# Editing an antibody Fv against a Zooshikella recombinase-like protein

A glutamate near the end of a helix, its acidic side chain surrounded by polar neighbors, marks this site on a recombinase-like domain-containing protein from Zooshikella. The binder was an antibody Fv, numbered sequentially along each chain. All structures and outcomes here came from computational prediction, and none has been confirmed by experiment.

Target sequence: MKDLKVEVKKRSAKSDQHAAEVDEQRRHAIQRLLKKHHNIKQVCQKLNEQAVTSPDGQPWHYEMLVAECQRLKIALH

Starting design: VH: DVQLQESGPSLVKPSQTLSLTCSVTGDSITSEAWSWIRKFPGNRLEYMGYVNAFGNTGYNPSLKSRISITRDTSKNQYYLDLNSVTTEDTATYYCANYAFTYWGQGTLVTVSA VL: DIVLTQSPATLSVTPGNSVSLSCRASQSISDFLHWYQQKSHESPRLLIKYADELLSGIPSRFRGRGRGTRFRLSINSVETEDFGMYFCQQLWSPPWTFGGGTKLEIK

Backbone model:
Amino acid sequence: MKDLKVEVKKRSAKSDQHAAEVDEQRRHAIQRLLKKHHNIKQVCQKLNEQAVTSPDGQPWHYEMLVAECQRLKIALH
Amino acid sequence: DVQLQESGPSLVKPSQTLSLTCSVTGDSITSEAWSWIRKFPGNRLEYMGYVNAFGNTGYNPSLKSRISITRDTSKNQYYLDLNSVTTEDTATYYCANYAFTYWGQGTLVTVSA
Amino acid sequence: DIVLTQSPATLSVTPGNSVSLSCRASQSISDFLHWYQQKSHESPRLLIKYADELLSGIPSRFRGRGRGTRFRLSINSVETEDFGMYFCQQLWSPPWTFGGGTKLEIK
Repeated sequence: MKDLKVEVKKRSAKSDQHAAEVDEQRRHAIQRLLKKHHNIKQVCQKLNEQAVTSPDGQPWHYEMLVAECQRLKIALH
Repeated sequence: DVQLQESGPSLVKPSQTLSLTCSVTGDSITSEAWSWIRKFPGNRLEYMGYVNAFGNTGYNPSLKSRISITRDTSKNQYYLDLNSVTTEDTATYYCANYAFTYWGQGTLVTVSA
Repeated sequence: DIVLTQSPATLSVTPGNSVSLSCRASQSISDFLHWYQQKSHESPRLLIKYADELLSGIPSRFRGRGRGTRFRLSINSVETEDFGMYFCQQLWSPPWTFGGGTKLEIK
């Protein structure tokens, strides 16, 4: 989790590189957990327990995981 | 079984850096995220921060630039550094996993001149 | 920061009676609330995660419920080993704040 101090949002090459790194960390964590767990709620709990960065700083929950999987092109089963 | 144990000095002088080690046995620290929590006199608990499996950290804004959490996966340990301490940092310090299912025994650190 | 207000601050009970401890959040935290027990000179012990999920090894006399801003921990037929401090913690919005605690003591 990054610093809780609110920063003015800026778009830059360094910001885009960081966003790509966060996306890859999420993809890796989600895919690994989906292999191990059938229950989406359990996957969300594990993502939270592993401190995987969520899209808006809120804890992972069903709707967020579904939307993130769609954005990251991860198949849900 | 997973066990956590804090170690470090019990007395630190004001303006110094408080440094603690959490030793984890029974599982690898690379599979989870790990936290530091402290309990002040008067039973107030404060979440301090974490380090996750990717090496990312998150810190309580109340500790801002004073706190650093690092780890050494070869020793299966993670660490707390709290800079520029004052007497208000006197507390019992706990290490715990981020799921809070495993806690160390706690170590009292007194900040006194 | 989300503030958790626990009540009562102290609860005196005779063993065998049942009690209910309250935790109120300053904003909705869904079911992202944990309950802990802490006895003198011990570390906190996680009793209930996500409002109502009892951890393995915790006696079934403990029960959590709630969602949103109001949460309760119930202990049916309090035993002498249950006396100590009880804390709630929210895991909805960083930092993961704790309540001020309820002391459960023998009457």

At the start, heavy Y98 lay against target N48, E49 and A51, with heavy A99 also on E49. Heavy A33 met target Q50 and heavy Y50 met A51, whose backbone formed a hydrogen bond with heavy N52. Heavy F54 rested on target Q25 and H28, and heavy N56 hydrogen-bonded to Q25.

Light F32 and W92 covered target P59, with W92 also touching and hydrogen-bonding to Q58. Light Y50 leaned on target Q45, while light E53 hydrogen-bonded to Q45 and formed a salt bridge with K41.

Each variant was built on the reference, the best design so far, and compared with it.

## Heavy N52F and light W92F

Heavy N52F with light W92F scored far below the starting design, and no reliable pose emerged. Phenylalanine cannot supply the hydrogen bond that heavy N52, in CDR-H2, made to the target A51 backbone, or the one light W92, in CDR-L3, made to Q58. Either loss could have mattered.

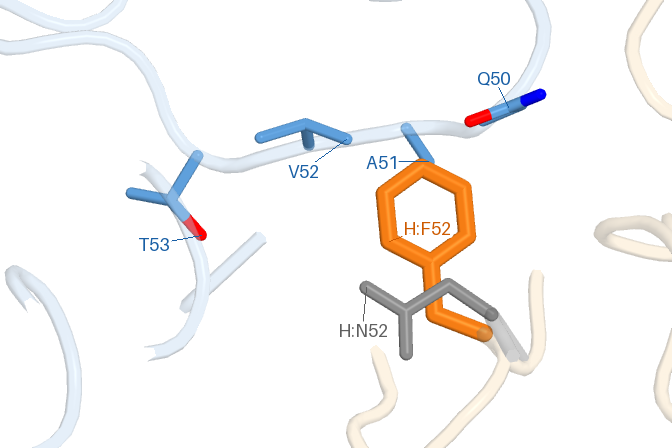
Heavy N52F laid onto the reference pose near target Q50, A51, V52 and T53, with the old side chain gray, the new one orange and the target blue. Here and below, any dashes link polar atoms that lie close in one sampled model; the description keeps to bonds found in a majority of the models.

## Heavy N52W and light W96G

Pairing heavy N52W with light W96G also scored far below the reference, leaving the pose uncertain. A bulky ring replaced the small amide beside the target A51 backbone. Light W96 had no consistent target contact, but glycine may have removed support within CDR-L3.

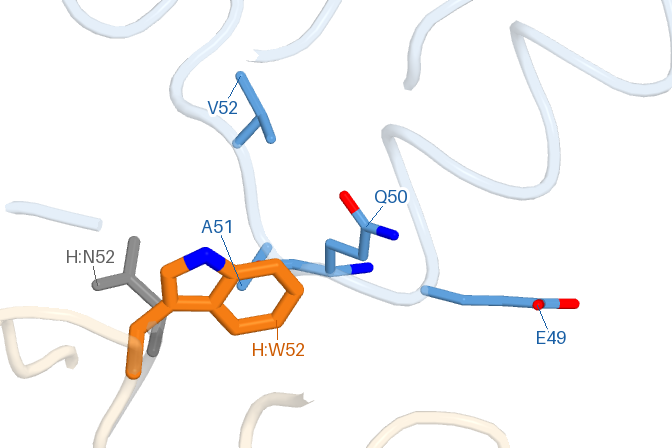
Heavy N52W laid onto the reference pose near target E49, Q50, A51 and V52.

## Heavy Y98N and light F32R

The variant with heavy Y98N and light F32R scored far above the reference and replaced it. In CDR-H3, heavy N98 traded the tyrosine's packing for a hydrogen bond to the target E49 backbone. In CDR-L1, light R32 traded contact with target P59 for a hydrogen bond to the W60 backbone.

The pose shifted. Light Y50 gained a hydrogen bond to target E49 and light W96 reached P59, while light E53 lost its bonds to K41 and Q45 and light W92 left Q58. Exposed backbone groups may have suited polar partners better than the original rings, though neither edit can be credited alone.

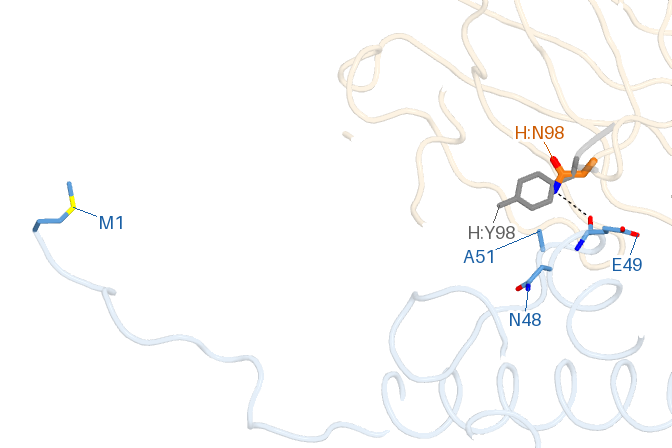
Heavy Y98N with target M1, N48, E49 and A51.

## Heavy Y50V and light W92M

With heavy Y50V and light W92M, the design scored far below the new reference and had no dependable pose. Heavy Y50, in CDR-H2, had covered target A51, and valine was probably too short to do so. Light W92 had only grazed target P59, so there was less direct contact to lose there.

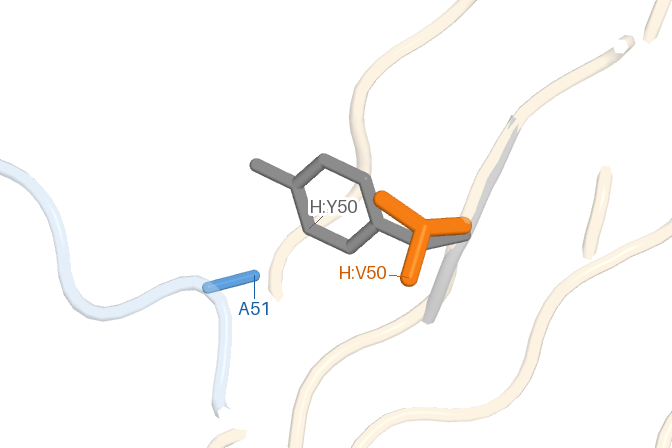
Heavy Y50V laid onto the reference pose beside target A51.

## Heavy A53S and light P95S

Heavy A53S and light P95S together scored level with the reference, which stayed in place. Neither original residue had a stable target contact. Heavy S53, in CDR-H2, now hydrogen-bonded to target R32 and Q50, while light S95, in CDR-L3, still made no lasting contact.

As the pose moved, heavy N52 switched its backbone partner from target A51 to Q50. Light D31 lost a salt bridge with target K41, light Y50 lost its bond to E49, and heavy E32 came near the like-charged E49. The gains and costs seem to have canceled.

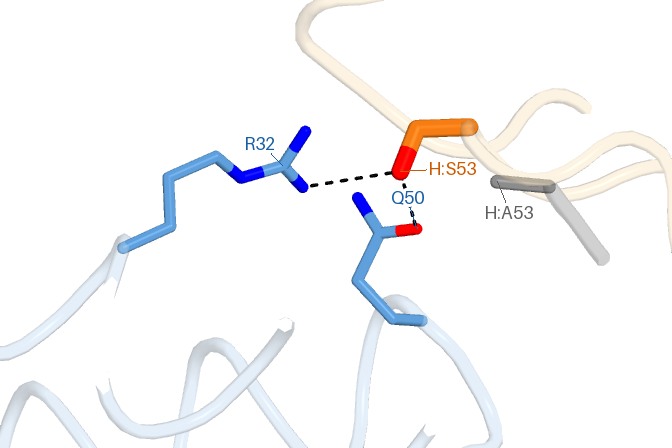
Heavy A53S with target R32 and Q50.

## Heavy F54S and light W92M

Combining heavy F54S with light W92M scored far below the reference, and the Fv could not be placed with confidence. Heavy F54, in CDR-H2, had spread across target Q25 and H28 on a helix, a surface that serine is too small to cover. Light W92M again altered only a marginal contact with target P59.

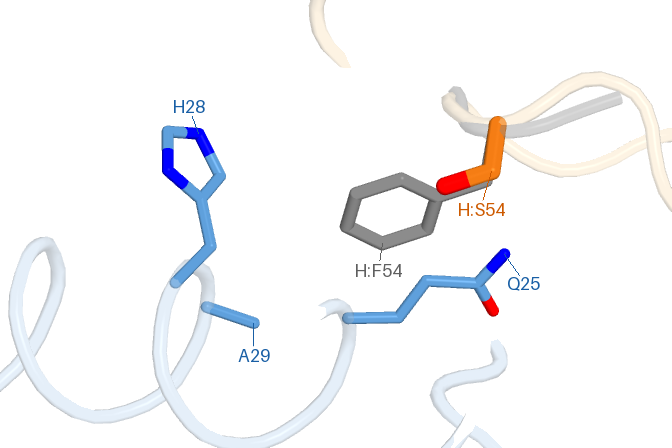
Heavy F54S laid onto the reference pose near target Q25, H28 and A29.

## Heavy A33R and light R32V

Heavy A33R plus light R32V scored far below the reference, with no trustworthy pose. Heavy A33, in CDR-H1, had sat against target Q50, where arginine may not have fitted. Valine at light 32 also removed the side chain able to hydrogen-bond to the target W60 backbone.

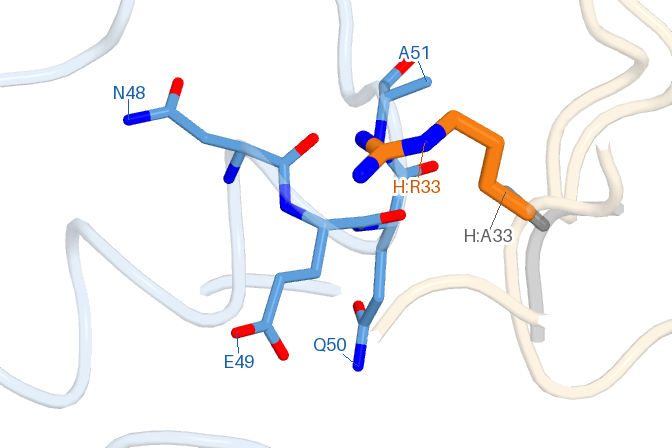
Heavy A33R laid onto the reference pose near target N48, E49, Q50 and A51.

## Heavy A99T and light W96Y

The edits heavy A99T and light W96Y scored far below the reference and left the binding mode unresolved. Heavy A99, in CDR-H3, had nestled against target E49, and light W96 against P59. Threonine's branch could have crowded the first contact, or tyrosine's smaller ring could have loosened the second.

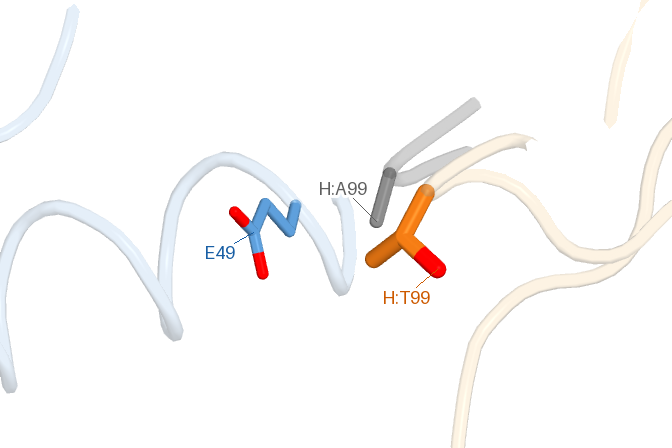
Heavy A99T beside target E49.

## Heavy A33N and light Y50F

A variant carrying heavy A33N and light Y50F scored far below the reference, again without a reliable pose. Light Y50, in CDR-L2, had rested on target Q45 and hydrogen-bonded to E49, and phenylalanine keeps the ring but lacks the hydroxyl. Asparagine meanwhile added bulk where heavy A33 met target Q50.

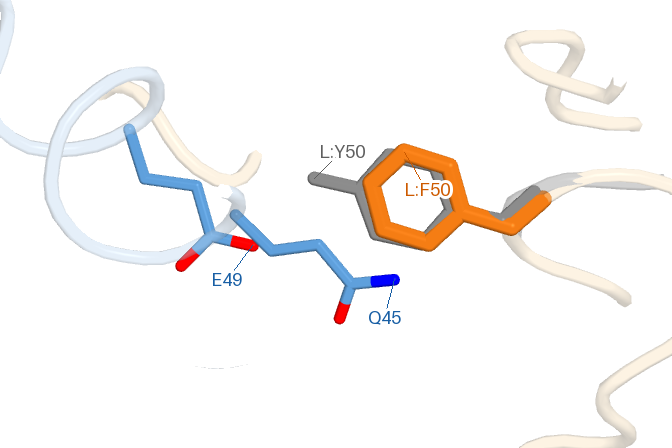
Light Y50F laid onto the reference pose near target Q45 and E49.

## Heavy N52I and light R32Y

Heavy N52I with light R32Y scored far below the reference. Heavy I52 lost the hydrogen bond to the target A51 backbone and only brushed Q50 and A51. Light Y32 kept the bond to the target W60 backbone and added contact with P59.

In the shifted pose, light E53 regained target Q45 and light W92 displaced light W96 as a P59 contact, but heavy F54 came away from Q25 and H28. The heavy chain's losses look the likelier cause.

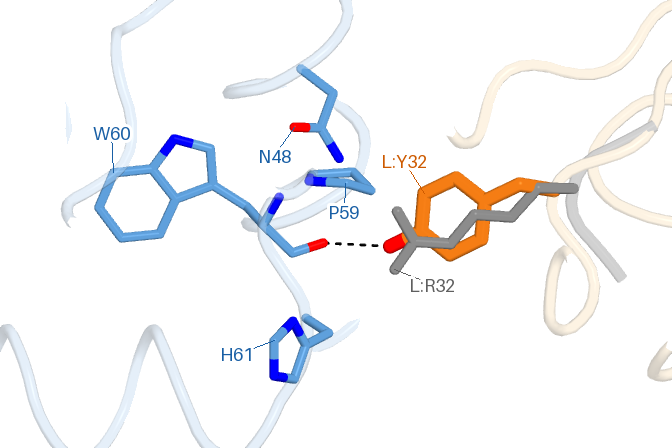
Light R32Y with target N48, P59, W60 and H61.

## Light W92M and light P95S

Light W92M together with light P95S scored above the reference and was carried forward. Light M92 settled against target P59, which the tryptophan had only skimmed, while light S95 had no steady contact. The pose adjusted, and light W96 left target P59 as light R32 reached it. Heavy N52 added a hydrogen bond to the target Q50 backbone, and light E53 bonded to Q45.

Flexible methionine may have fitted the proline ring better, perhaps helped by a looser CDR-L3. This result also suggests that the heavy edits were to blame in the earlier variants containing light W92M.

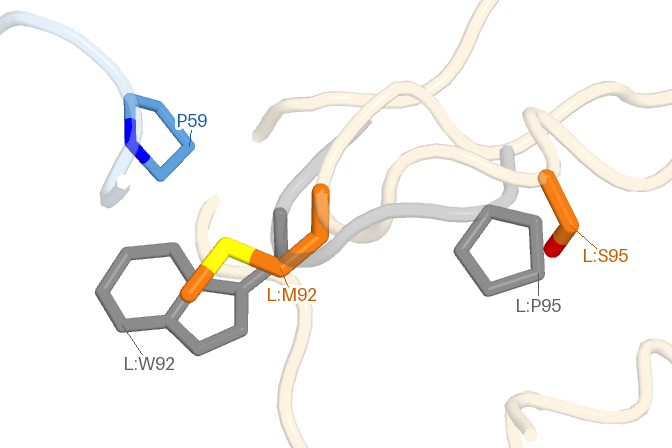
Light W92M and light P95S with target P59.

## Heavy A33K and heavy F54L

Introducing heavy A33K and heavy F54L scored far below the updated reference, and no firm pose was found. Lysine was another larger replacement for the alanine against target Q50. Leucine stayed hydrophobic but lacked the flat ring that had covered target Q25 and H28.

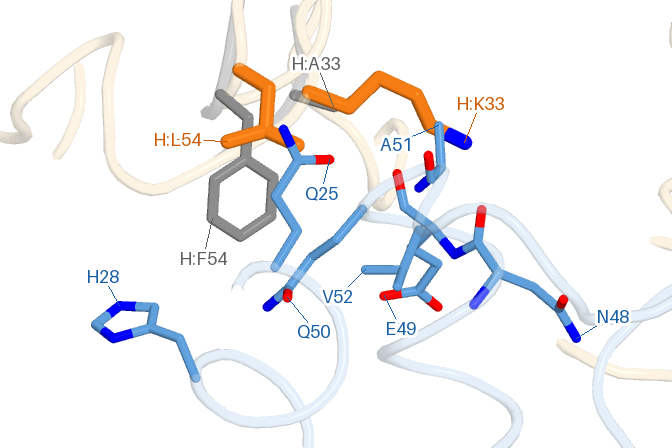
Heavy F54L and heavy A33K laid onto the reference pose near target Q25, H28, N48, E49, Q50, A51 and V52.

## Heavy N56S and heavy A99N

Heavy N56S and heavy A99N scored far below the reference, with the Fv's placement in doubt. Serine may have been too short to keep the hydrogen bond from heavy N56, in CDR-H2, to target Q25. Asparagine enlarged heavy 99, where a single methyl had met target E49.

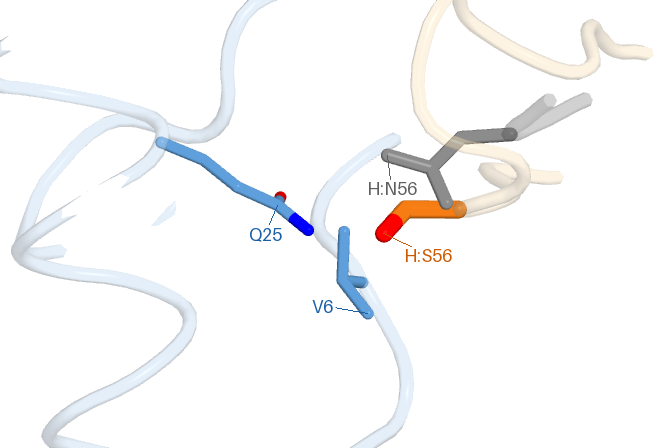
Heavy N56S with target V6 and Q25.

## Heavy N98S and heavy A99E

The CDR-H3 pair heavy N98S and heavy A99E scored far below the reference. Heavy S98 touched target E49 but no longer hydrogen-bonded to its backbone. Heavy E99 formed a salt bridge with target K46 while bringing its negative charge close to E49. Heavy N52 lost its bond to the target Q50 backbone, and light E53 its bond to Q45. The new salt bridge apparently could not offset the repulsion and lost bonds.

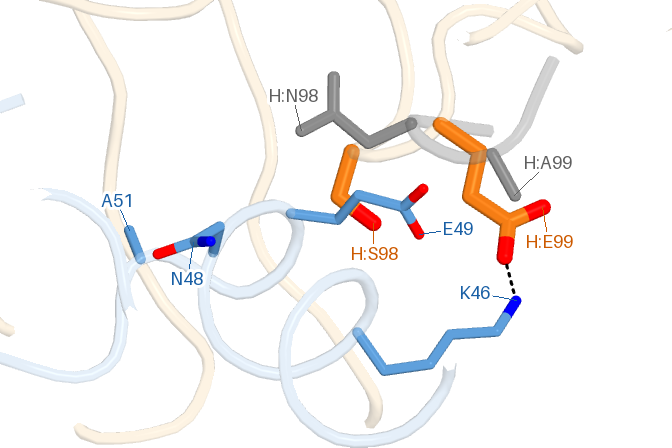
Heavy N98S and heavy A99E with target K46, N48, E49 and A51.

## Heavy N98T and light D31I

With heavy N98T and light D31I, the variant scored below the reference. Heavy T98 made only faint contact with target E49, without the backbone bond, and heavy N52 again lost its bond to Q50. Isoleucine at light 31, in CDR-L1, gave up the salt bridge with target K41 and found no replacement. Like serine, threonine may have lacked asparagine's reach.

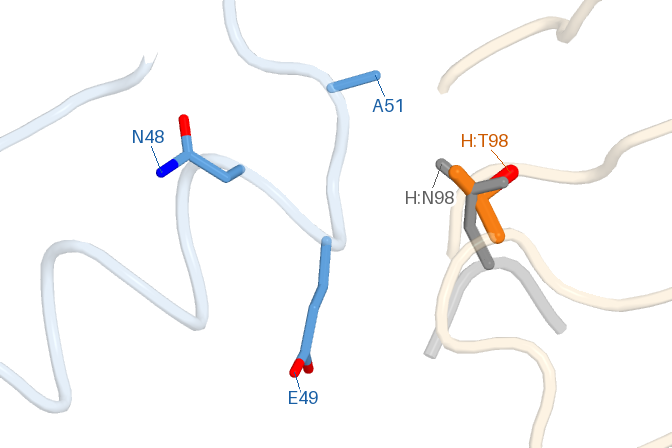
Heavy N98T with target N48, E49 and A51.

## Heavy F54N and light M92W

Heavy F54N alongside light M92W scored far below the reference and yielded no credible pose. A small amide replaced the ring on target Q25 and H28, and tryptophan returned in place of the methionine on P59. Earlier references had held a pose with that tryptophan, which makes heavy F54N the stronger suspect.

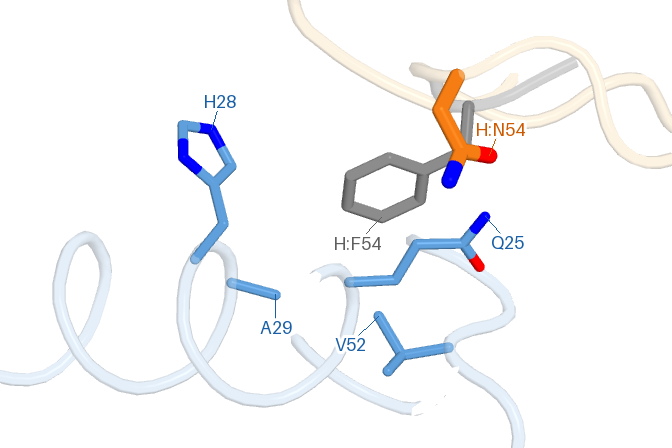
Heavy F54N laid onto the reference pose near target Q25, H28, A29 and V52.

## Light R32Q and light Y50N

Light R32Q combined with light Y50N scored below the reference. Light Q32 stayed on target P59 but lost the bond to the W60 backbone. Light N50 hardly reached target Q45 and dropped the bond to E49. Light K49 gained a salt bridge with target E49, while light D31 lost its bridge with K41. Both shorter side chains seem to have fallen short of their partners.

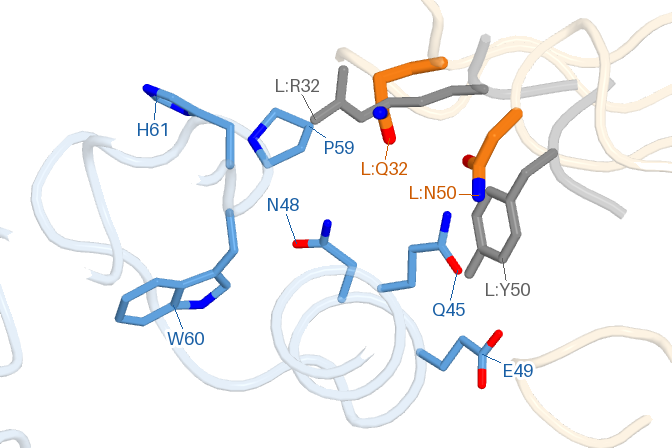
Light R32Q and light Y50N with target Q45, N48, E49, P59, W60 and H61.

## The final design

The best design carried heavy Y98N with light F32R, W92M and P95S. It scored far above the start, and its interface was predicted with confidence.

Final design: VH: DVQLQESGPSLVKPSQTLSLTCSVTGDSITSEAWSWIRKFPGNRLEYMGYVNAFGNTGYNPSLKSRISITRDTSKNQYYLDLNSVTTEDTATYYCANNAFTYWGQGTLVTVSA VL: DIVLTQSPATLSVTPGNSVSLSCRASQSISDRLHWYQQKSHESPRLLIKYADELLSGIPSRFRGRGRGTRFRLSINSVETEDFGMYFCQQLMSPSWTFGGGTKLEIK

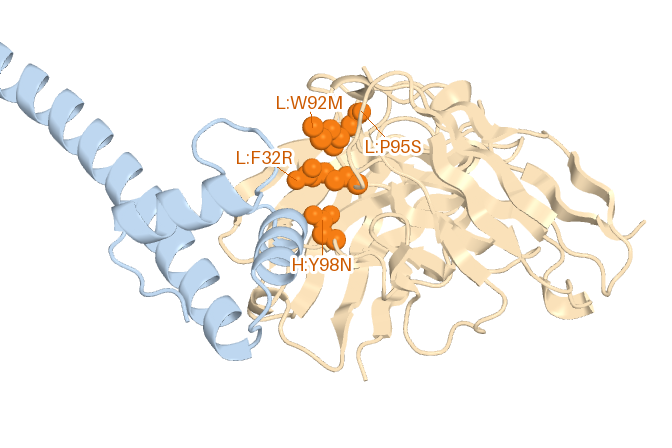
The final complex, with the target pale blue, the binder pale orange and side chains that differ from the start as orange spheres.

## What this target wants from a binder

The predictions favor polar side chains that reach the target's exposed backbone: asparagine at heavy 98 for E49, asparagine at heavy 52 for Q50 and A51, and arginine at light 32 for W60. They also favor phenylalanine at heavy 54 across target Q25 and H28, tyrosine at heavy 50 on A51, and tyrosine at light 50 between Q45 and E49. Methionine at light 92, accompanied by serine at light 95, suited target P59. At the edges, heavy N56, light D31 and light E53 supplied polar partners for target Q25, K41 and Q45, respectively.

The predictions disfavor anything larger than the alanines at heavy 33 and 99, hydrophobic replacements at heavy 52, loss of the ring at heavy 54, and negative charge beside target E49. Because the edits came in pairs, these preferences are inferences, best supported where different replacements at one position led to similar outcomes.